# Side-chain replacements in an antibody Fv against an ABM domain protein

The target was an ABM domain-containing protein from Pseudomonadota: MAEVLNAIAIMKASAGKEDQLKGLLLDALPKFQAEPGCLAYTLLNDLEQPTRFITYEAWESEAALQAHMKAPTLTQATPVMKEILAEPMEQIRLNALPGSTP

The starting Fv, numbered sequentially along each chain: VH: EVQLQQSGPELVRPGASMKISCKASGYTITDYPMNWVKQSHGKNLEWIGLIYSGKDYISYNQKFKGKATLTVDKSSSTAYMELLSLTSEDSAVYYCARAGTKMKLKNAMQYWGQGTTLTVSS VL: QAVVTQESALTTSPGETVTLTCRSSTGAVTTYNFLNWVQEKPDHLFTGLIGGASNRLPGVPARFSGSLIGDKAALTITGAQTEDEAIYFCALRYKGTTVFGGGTKLTVL

Predicted complex (target, then binder):
Amino acid sequence: MAEVLNAIAIMKASAGKEDQLKGLLLDALPKFQAEPGCLAYTLLNDLEQPTRFITYEAWESEAALQAHMKAPTLTQATPVMKEILAEPMEQIRLNALPGSTP
Amino acid sequence: EVQLQQSGPELVRPGASMKISCKASGYTITDYPMNWVKQSHGKNLEWIGLIYSGKDYISYNQKFKGKATLTVDKSSSTAYMELLSLTSEDSAVYYCARAGTKMKLKNAMQYWGQGTTLTVSS
Amino acid sequence: QAVVTQESALTTSPGETVTLTCRSSTGAVTTYNFLNWVQEKPDHLFTGLIGGASNRLPGVPARFSGSLIGDKAALTITGAQTEDEAIYFCALRYKGTTVFGGGTKLTVL
Repeated sequence: MAEVLNAIAIMKASAGKEDQLKGLLLDALPKFQAEPGCLAYTLLNDLEQPTRFITYEAWESEAALQAHMKAPTLTQATPVMKEILAEPMEQIRLNALPGSTP
Repeated sequence: EVQLQQSGPELVRPGASMKISCKASGYTITDYPMNWVKQSHGKNLEWIGLIYSGKDYISYNQKFKGKATLTVDKSSSTAYMELLSLTSEDSAVYYCARAGTKMKLKNAMQYWGQGTTLTVSS
Repeated sequence: QAVVTQESALTTSPGETVTLTCRSSTGAVTTYNFLNWVQEKPDHLFTGLIGGASNRLPGVPARFSGSLIGDKAALTITGAQTEDEAIYFCALRYKGTTVFGGGTKLTVL
């Protein structure tokens, strides 16, 4: 198995706050992509549930993901996210199965 | 007009320490990772590490942990590499190099310093 | 523990197309390696050419192009010029480390 750490984050905006969440995430996107340990960072919005946003992430190691979680960009956004999200963000850590390129 | 200006050549004795500087101009030093590279025998390149001071991130090649220490002085826009406990194996030309951060250009070392020759003699 | 391998030397002529290759001992070169190409001219003059395997850096002449071909990365110079005589290094990111190839000396005669 590759040592690359794959992750998905699932965020659901409170009703009426979809555009605020989208704007916050788009502003952060290039900053997260610039982190040295970031291999991929893709922001997606659910076609059927416009309040739901999903990231598709790859990090060079668990340590790289932990550095991301502690980065000022993300920690400074946390209070605002609490006001916007309908529920706590869900993070799912994933292994790529053989032959997959996520 | 991005420029990386390194300190001049050094002749030092074994066991000493020394610090190489790399002054960045034409951009904000905290916005990009600064890499350090060793060139041995005018040929082979080895990555020493990088410092991305705007993100409080430092990473070292395992081979150079304990040998090299990377810092940045934001007020002077200068990156530093300190080399410890010098031996003749540390004689080389050392470079700083600025890497890109956008996904298309990530880790691409576009701009390099002119190199600093270090000679460790007994 | 990646070993990155390049041709040690290649010779071409002005106006010819030449391709330099870069192979990793760890497997196929992928976009996660962020492979880049660097040119060294005499007296330690280093400059970046290509990032992300295929993206020309600002100011780099259009005759330089990068690609992934099979398991390797390639740097192609279409219409080589005498000033292209240099040493070319590839570098890739693997498990938090950047690893350089041994460099290819390109002679343009």

All structures and outcomes here were computed, and none was confirmed by experiment.

## 1. VH Y52L

Carrying VH Y52L, the complex appeared less stable in the prediction than the reference, at this point the starting Fv. In CDR-H2, Y52 had rested against the target's loop residue P36. The mutant could not be placed reliably, but aromatic rings pair well with proline, and leucine may have been a poor substitute.

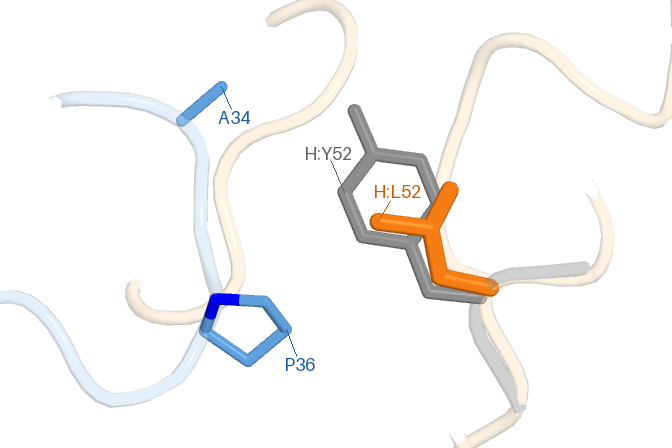
VH Y52L overlaid on the reference pose near A34 and P36, with the old side chain gray, the new one orange and target residues blue. The close-ups each come from a single predicted structure, whose polar contacts are dashed; only those that persist from model to model count as bonds in the text.

## 2. VH Y57S and VL Y32L

With VH Y57S and VL Y32L, the Fv was predicted to attach less firmly. Y57 in CDR-H2 had touched the target's P36, while Y32 in CDR-L1 had covered its V4, L39 and A58. Both hydrophobic contacts may have suffered, but the pose was uncertain and neither replacement could be blamed alone.

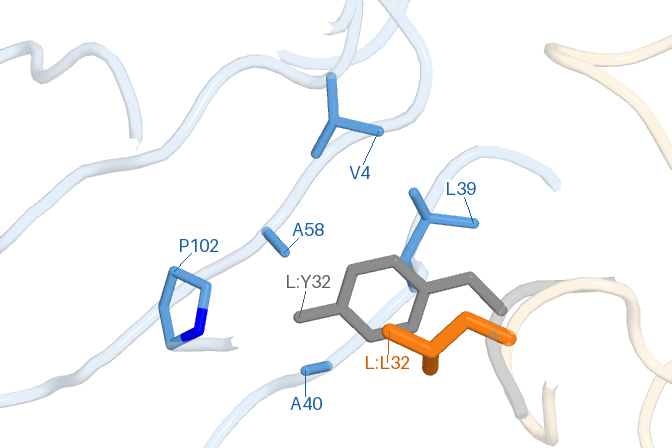
VL Y32L overlaid on the reference pose near target V4, L39 and A58.

## 3. VH K55E

When we introduced VH K55E, we saw tighter predicted binding, and this mutant became the reference. The CDR-H2 lysine had only grazed the target's K31, A34 and T73. Glutamate settled against A71 and T73, hydrogen-bonding to the threonine's side chain and backbone, which apparently outweighed the like charge of nearby target E35.

Elsewhere, VH L50 reached P36, and VH Y52 gained contact with E35 and a hydrogen bond to the K31 backbone. VL Y32 let go of A58.

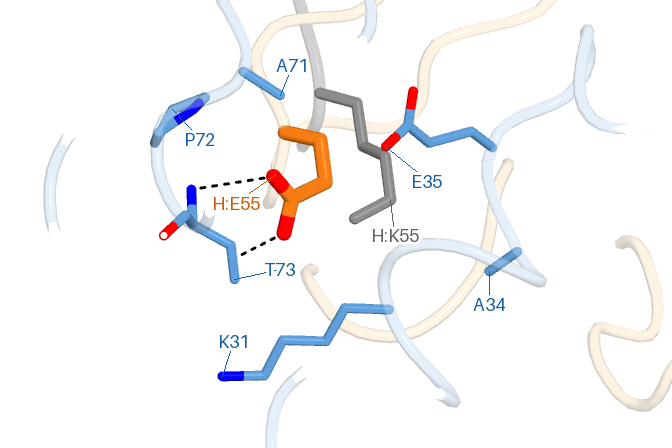
VH K55E with target K31, E35, A71 and T73.

## 4. VH Y52K

With VH Y52K, predicted affinity fell sharply. Besides bonding to the K31 backbone, the tyrosine had lain along the target's A34, E35 and P36. No dependable pose emerged for the mutant, though a flexible, charged lysine probably could not supply the ring's flat surface.

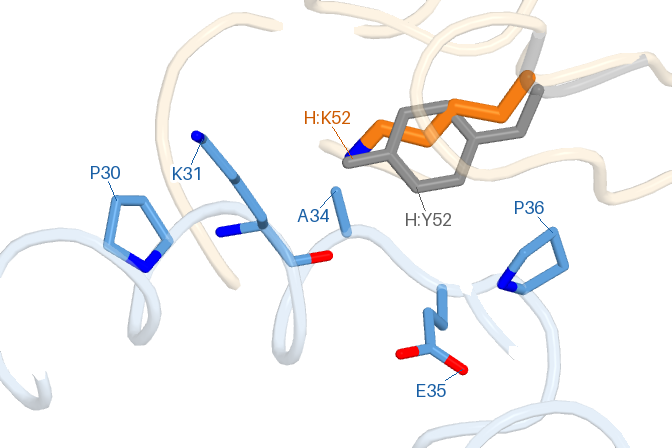
VH Y52K overlaid on the reference pose near target K31, A34, E35 and P36.

## 5. VH Y57P

Carrying VH Y57P, the modelled complex appeared far less stable than the reference. Y57 had spanned the target's P36 and the helix residue A67. The mutant's placement was uncertain; proline lacks tyrosine's reach and may also have distorted CDR-H2.

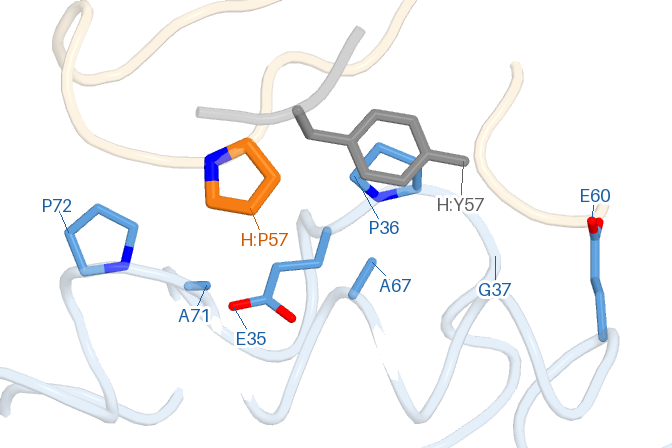
VH Y57P with target P36, E60 and A67.

## 6. VH N107H

With VH N107H, the Fv was expected to attach more firmly, so the replacement joined the reference. The CDR-H3 asparagine had made no lasting contact, whereas histidine leaned on the target's P36 and hydrogen-bonded to its backbone. A compact polar ring can do both jobs at once. That seemed to compensate for VL R93 losing its own hold on P36, and VH Y52 its bond to K31.

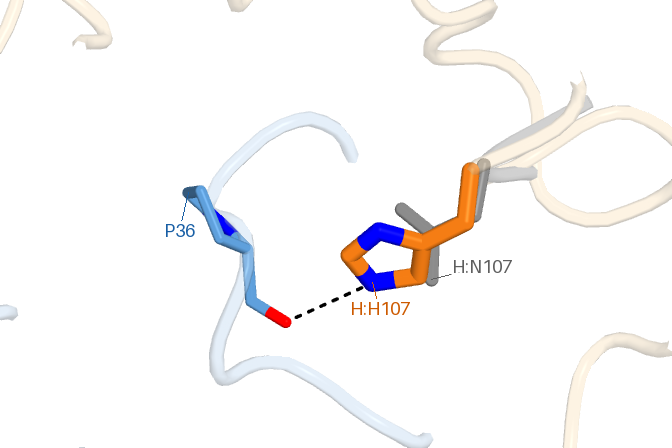
VH N107H beside target P36.

## 7. VH Y52G

When we introduced VH Y52G, we saw much looser predicted binding. Glycine kept none of the tyrosine's contacts with target A34, E35 and P36. Its neighbours suffered too: VH E55 lost its bond to the T73 backbone, D56 left P72, and Y57 left A67, although it gained a hydrogen bond to target E60. The ring seemed to steady much of CDR-H2 against the target.

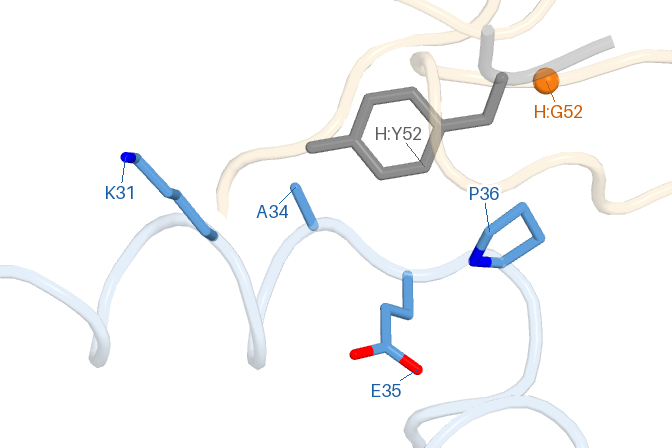
VH Y52G with target A34, E35 and P36.

## 8. VH G100E and L105V

With VH G100E and L105V together, predicted affinity increased, and both were carried into the reference. Neither CDR-H3 position engaged the target consistently, before or after. VH K106 even lost its contact with target P36, and VL R93 its salt bridge with E60. The contacts therefore did not explain the gain, and neither replacement could be credited individually.

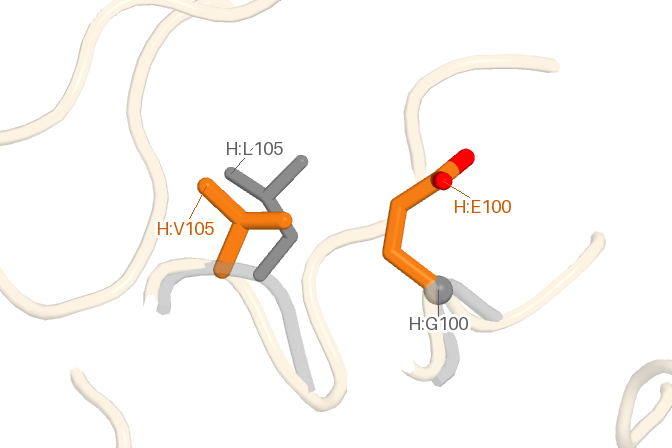
VH G100E and L105V, with no target residue close enough to be drawn.

## 9. VH E55R

Carrying VH E55R, the computed complex appeared much less stable than the reference. Glutamate had nestled against the target's A71 and P72 while hydrogen-bonding to T73. Arginine merely brushed K31 and A34, and VH L50, Y52 and Y57 each shed contact. Like the original lysine, it is a hydrogen-bond donor, and this site apparently preferred an acceptor.

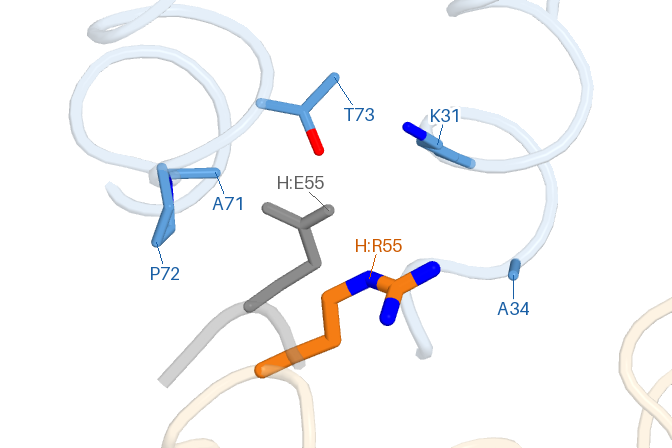
VH E55R with target K31, A34, A71, P72 and T73.

## 10. VL Y32F

With VL Y32F, the Fv was predicted to attach about as firmly as before, and the reference kept its tyrosine. Phenylalanine preserved the contacts with target V4 and L39 and added A58. The hydroxyl seemed dispensable on this nonpolar patch of strands.

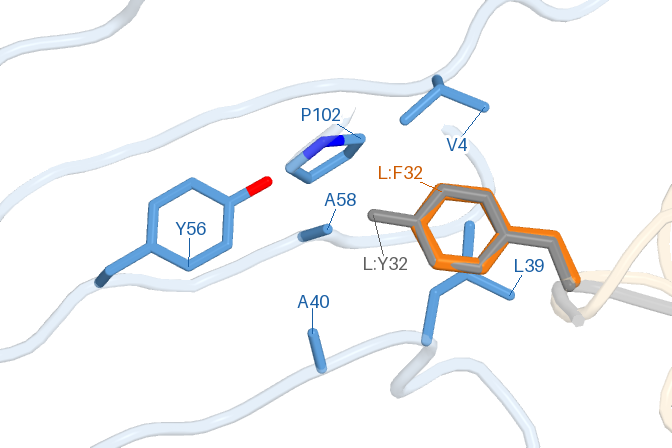
VL Y32F with target V4, L39 and A58.

## 11. VH D56N

When we introduced VH D56N, predicted binding held roughly steady, so the reference stayed unchanged. Aspartate and asparagine both sat against the target's P72, suggesting that shape mattered more than charge at this CDR-H2 position. The salt bridge between VL R93 and target E60 returned without evident benefit.

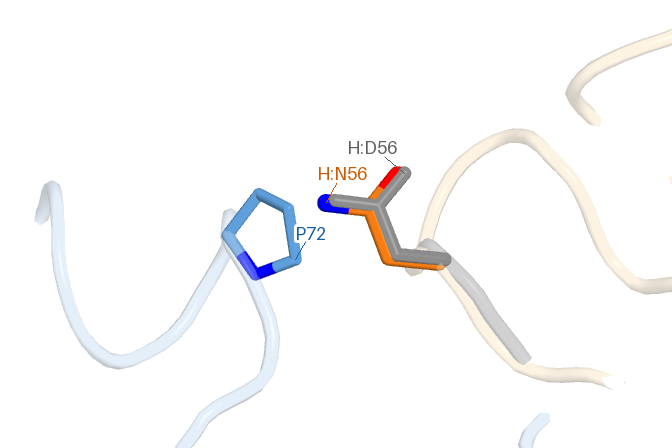
VH D56N beside target P72.

## 12. VH K106G

With VH K106G, predicted affinity dropped steeply. From CDR-H3, the lysine had hydrogen-bonded to the backbone of target Q33, E35 and C38, where a helix gives way to a loop. Its ammonium group is well suited to such a cluster of carbonyl oxygens. Glycine lost these bonds, while VH Y52 slipped off P36 and VH H107 lost its bond to that residue's backbone.

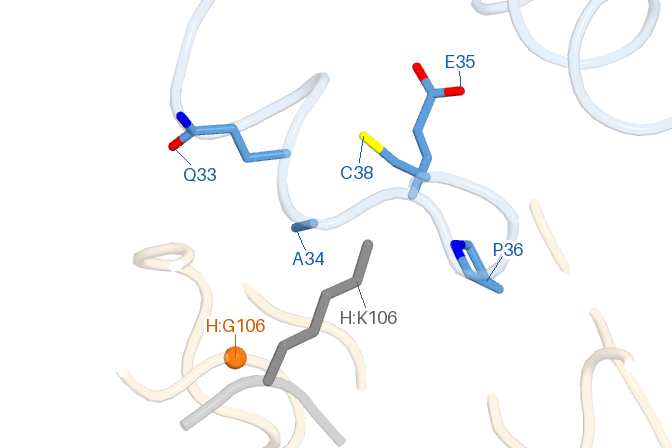
VH K106G with target Q33, E35, P36 and C38.

## 13. VL F34M

Carrying VL F34M, the modelled complex appeared far less stable than the reference. The CDR-L1 phenylalanine had pressed against the target's L39, and methionine did not sustain that contact. Restored bonds from VH Y52 to the K31 backbone and from VL R93 to E60 did not make up the difference. The site seemed to need a rigid ring as well as hydrophobicity.

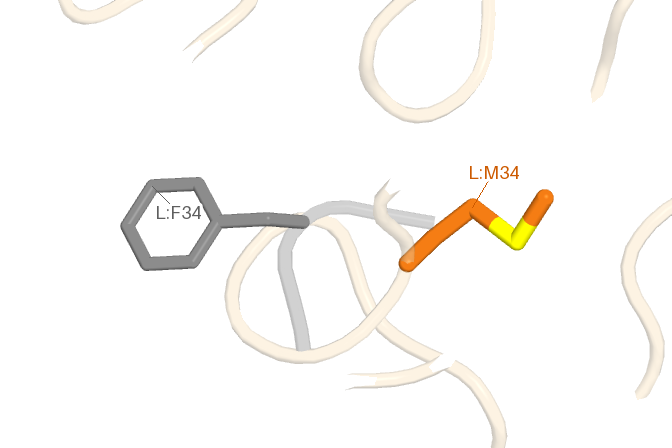
VL F34M, with the reference overlaid on the mutant's pose and no target residue close enough to be drawn.

## 14. VH K106F and VL R93M

With VH K106F and VL R93M, the Fv was expected to attach much less firmly. K106 had been bonded to the target's Q33, E35 and C38 backbone, while R93 in CDR-L3 had only skimmed P36 and E60. The pose became unreliable. Phenylalanine cannot reproduce lysine's hydrogen bonds, which may have contributed, but the paired replacements could not be judged separately.

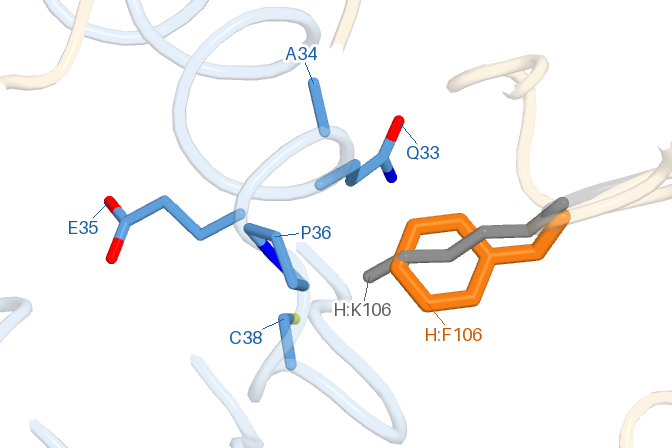
VH K106F overlaid on the reference pose near target Q33, E35 and C38.

## 15. VL R93Y

When we introduced VL R93Y, we saw far looser predicted binding. Arginine's contact with target P36 and E60 had been faint, and tyrosine established nothing lasting, so direct contacts hardly explained the drop. VH Y52 also lost P36 and VH Y57 lost A67, hinting that the bulky ring disturbed how the Fv was seated.

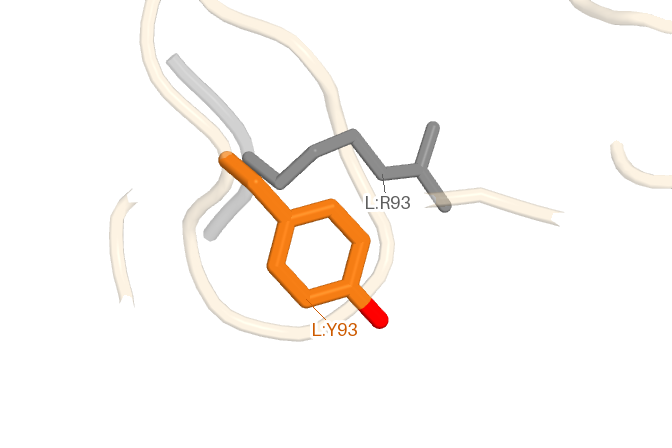
VL R93Y, with the reference overlaid on the mutant's pose and no target residue close enough to be drawn.

## 16. VH H107Y

With VH H107Y, predicted affinity decreased, and histidine stayed. Tyrosine gave up both the close fit and the backbone bond at target P36, bonding instead to the G37 backbone. VH K106 gained contact with A34, but VH Y57 left A67 and VH E55 came near the like-charged E35. Tyrosine was perhaps too long for a spot that asparagine had not reached.

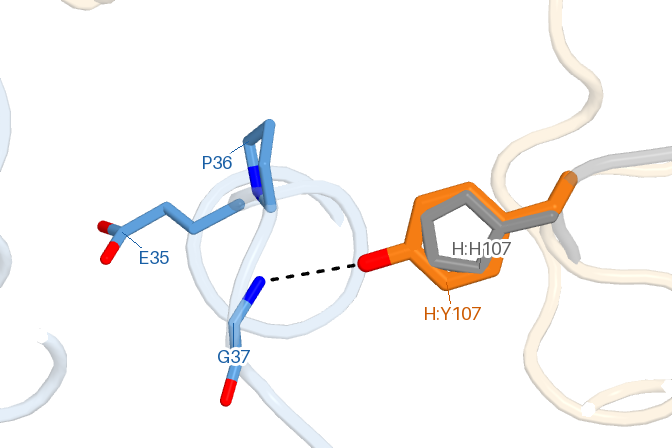
VH H107Y with target E35, P36 and G37.

## What this target wants from a binder

The best design was mutant 8, which carried VH K55E, G100E, L105V and N107H. It had a confidently modelled interface and was predicted to bind far better than the starting Fv.

Its sequence: VH: EVQLQQSGPELVRPGASMKISCKASGYTITDYPMNWVKQSHGKNLEWIGLIYSGEDYISYNQKFKGKATLTVDKSSSTAYMELLSLTSEDSAVYYCARAETKMKVKHAMQYWGQGTTLTVSS VL: QAVVTQESALTTSPGETVTLTCRSSTGAVTTYNFLNWVQEKPDHLFTGLIGGASNRLPGVPARFSGSLIGDKAALTITGAQTEDEAIYFCALRYKGTTVFGGGTKLTVL

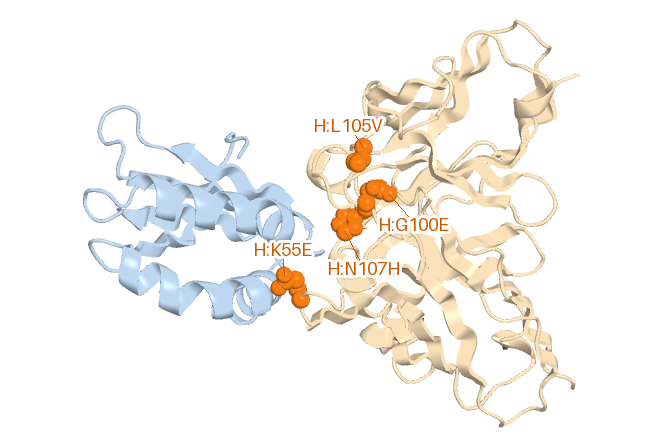
The final complex, with the target pale blue, the Fv pale orange and the side chains that differ from the start as orange spheres.

The predictions favored a close grip on the target's Q33 to C38 stretch. This called for lysine at VH 106 to bond with the backbone, tyrosine at VH 52 and 57 to meet P36, and histidine at VH 107 to do both. Next to it, target T73 favored a hydrogen-bond acceptor, glutamate, at VH 55, while VH 56 accepted either aspartate or asparagine.

Around target L39, the predictions favored aromatic rings: phenylalanine at VL 34, and tyrosine or phenylalanine at VL 32. They also favored keeping VL R93 and the VH E100 and V105 pair, although direct contacts did not show why.

The changes to avoid, by these predictions, were removing the interface's aromatic rings, stripping the lysine from VH 106, placing a long positive side chain at VH 55, and putting tyrosine at VH 107 or VL 93.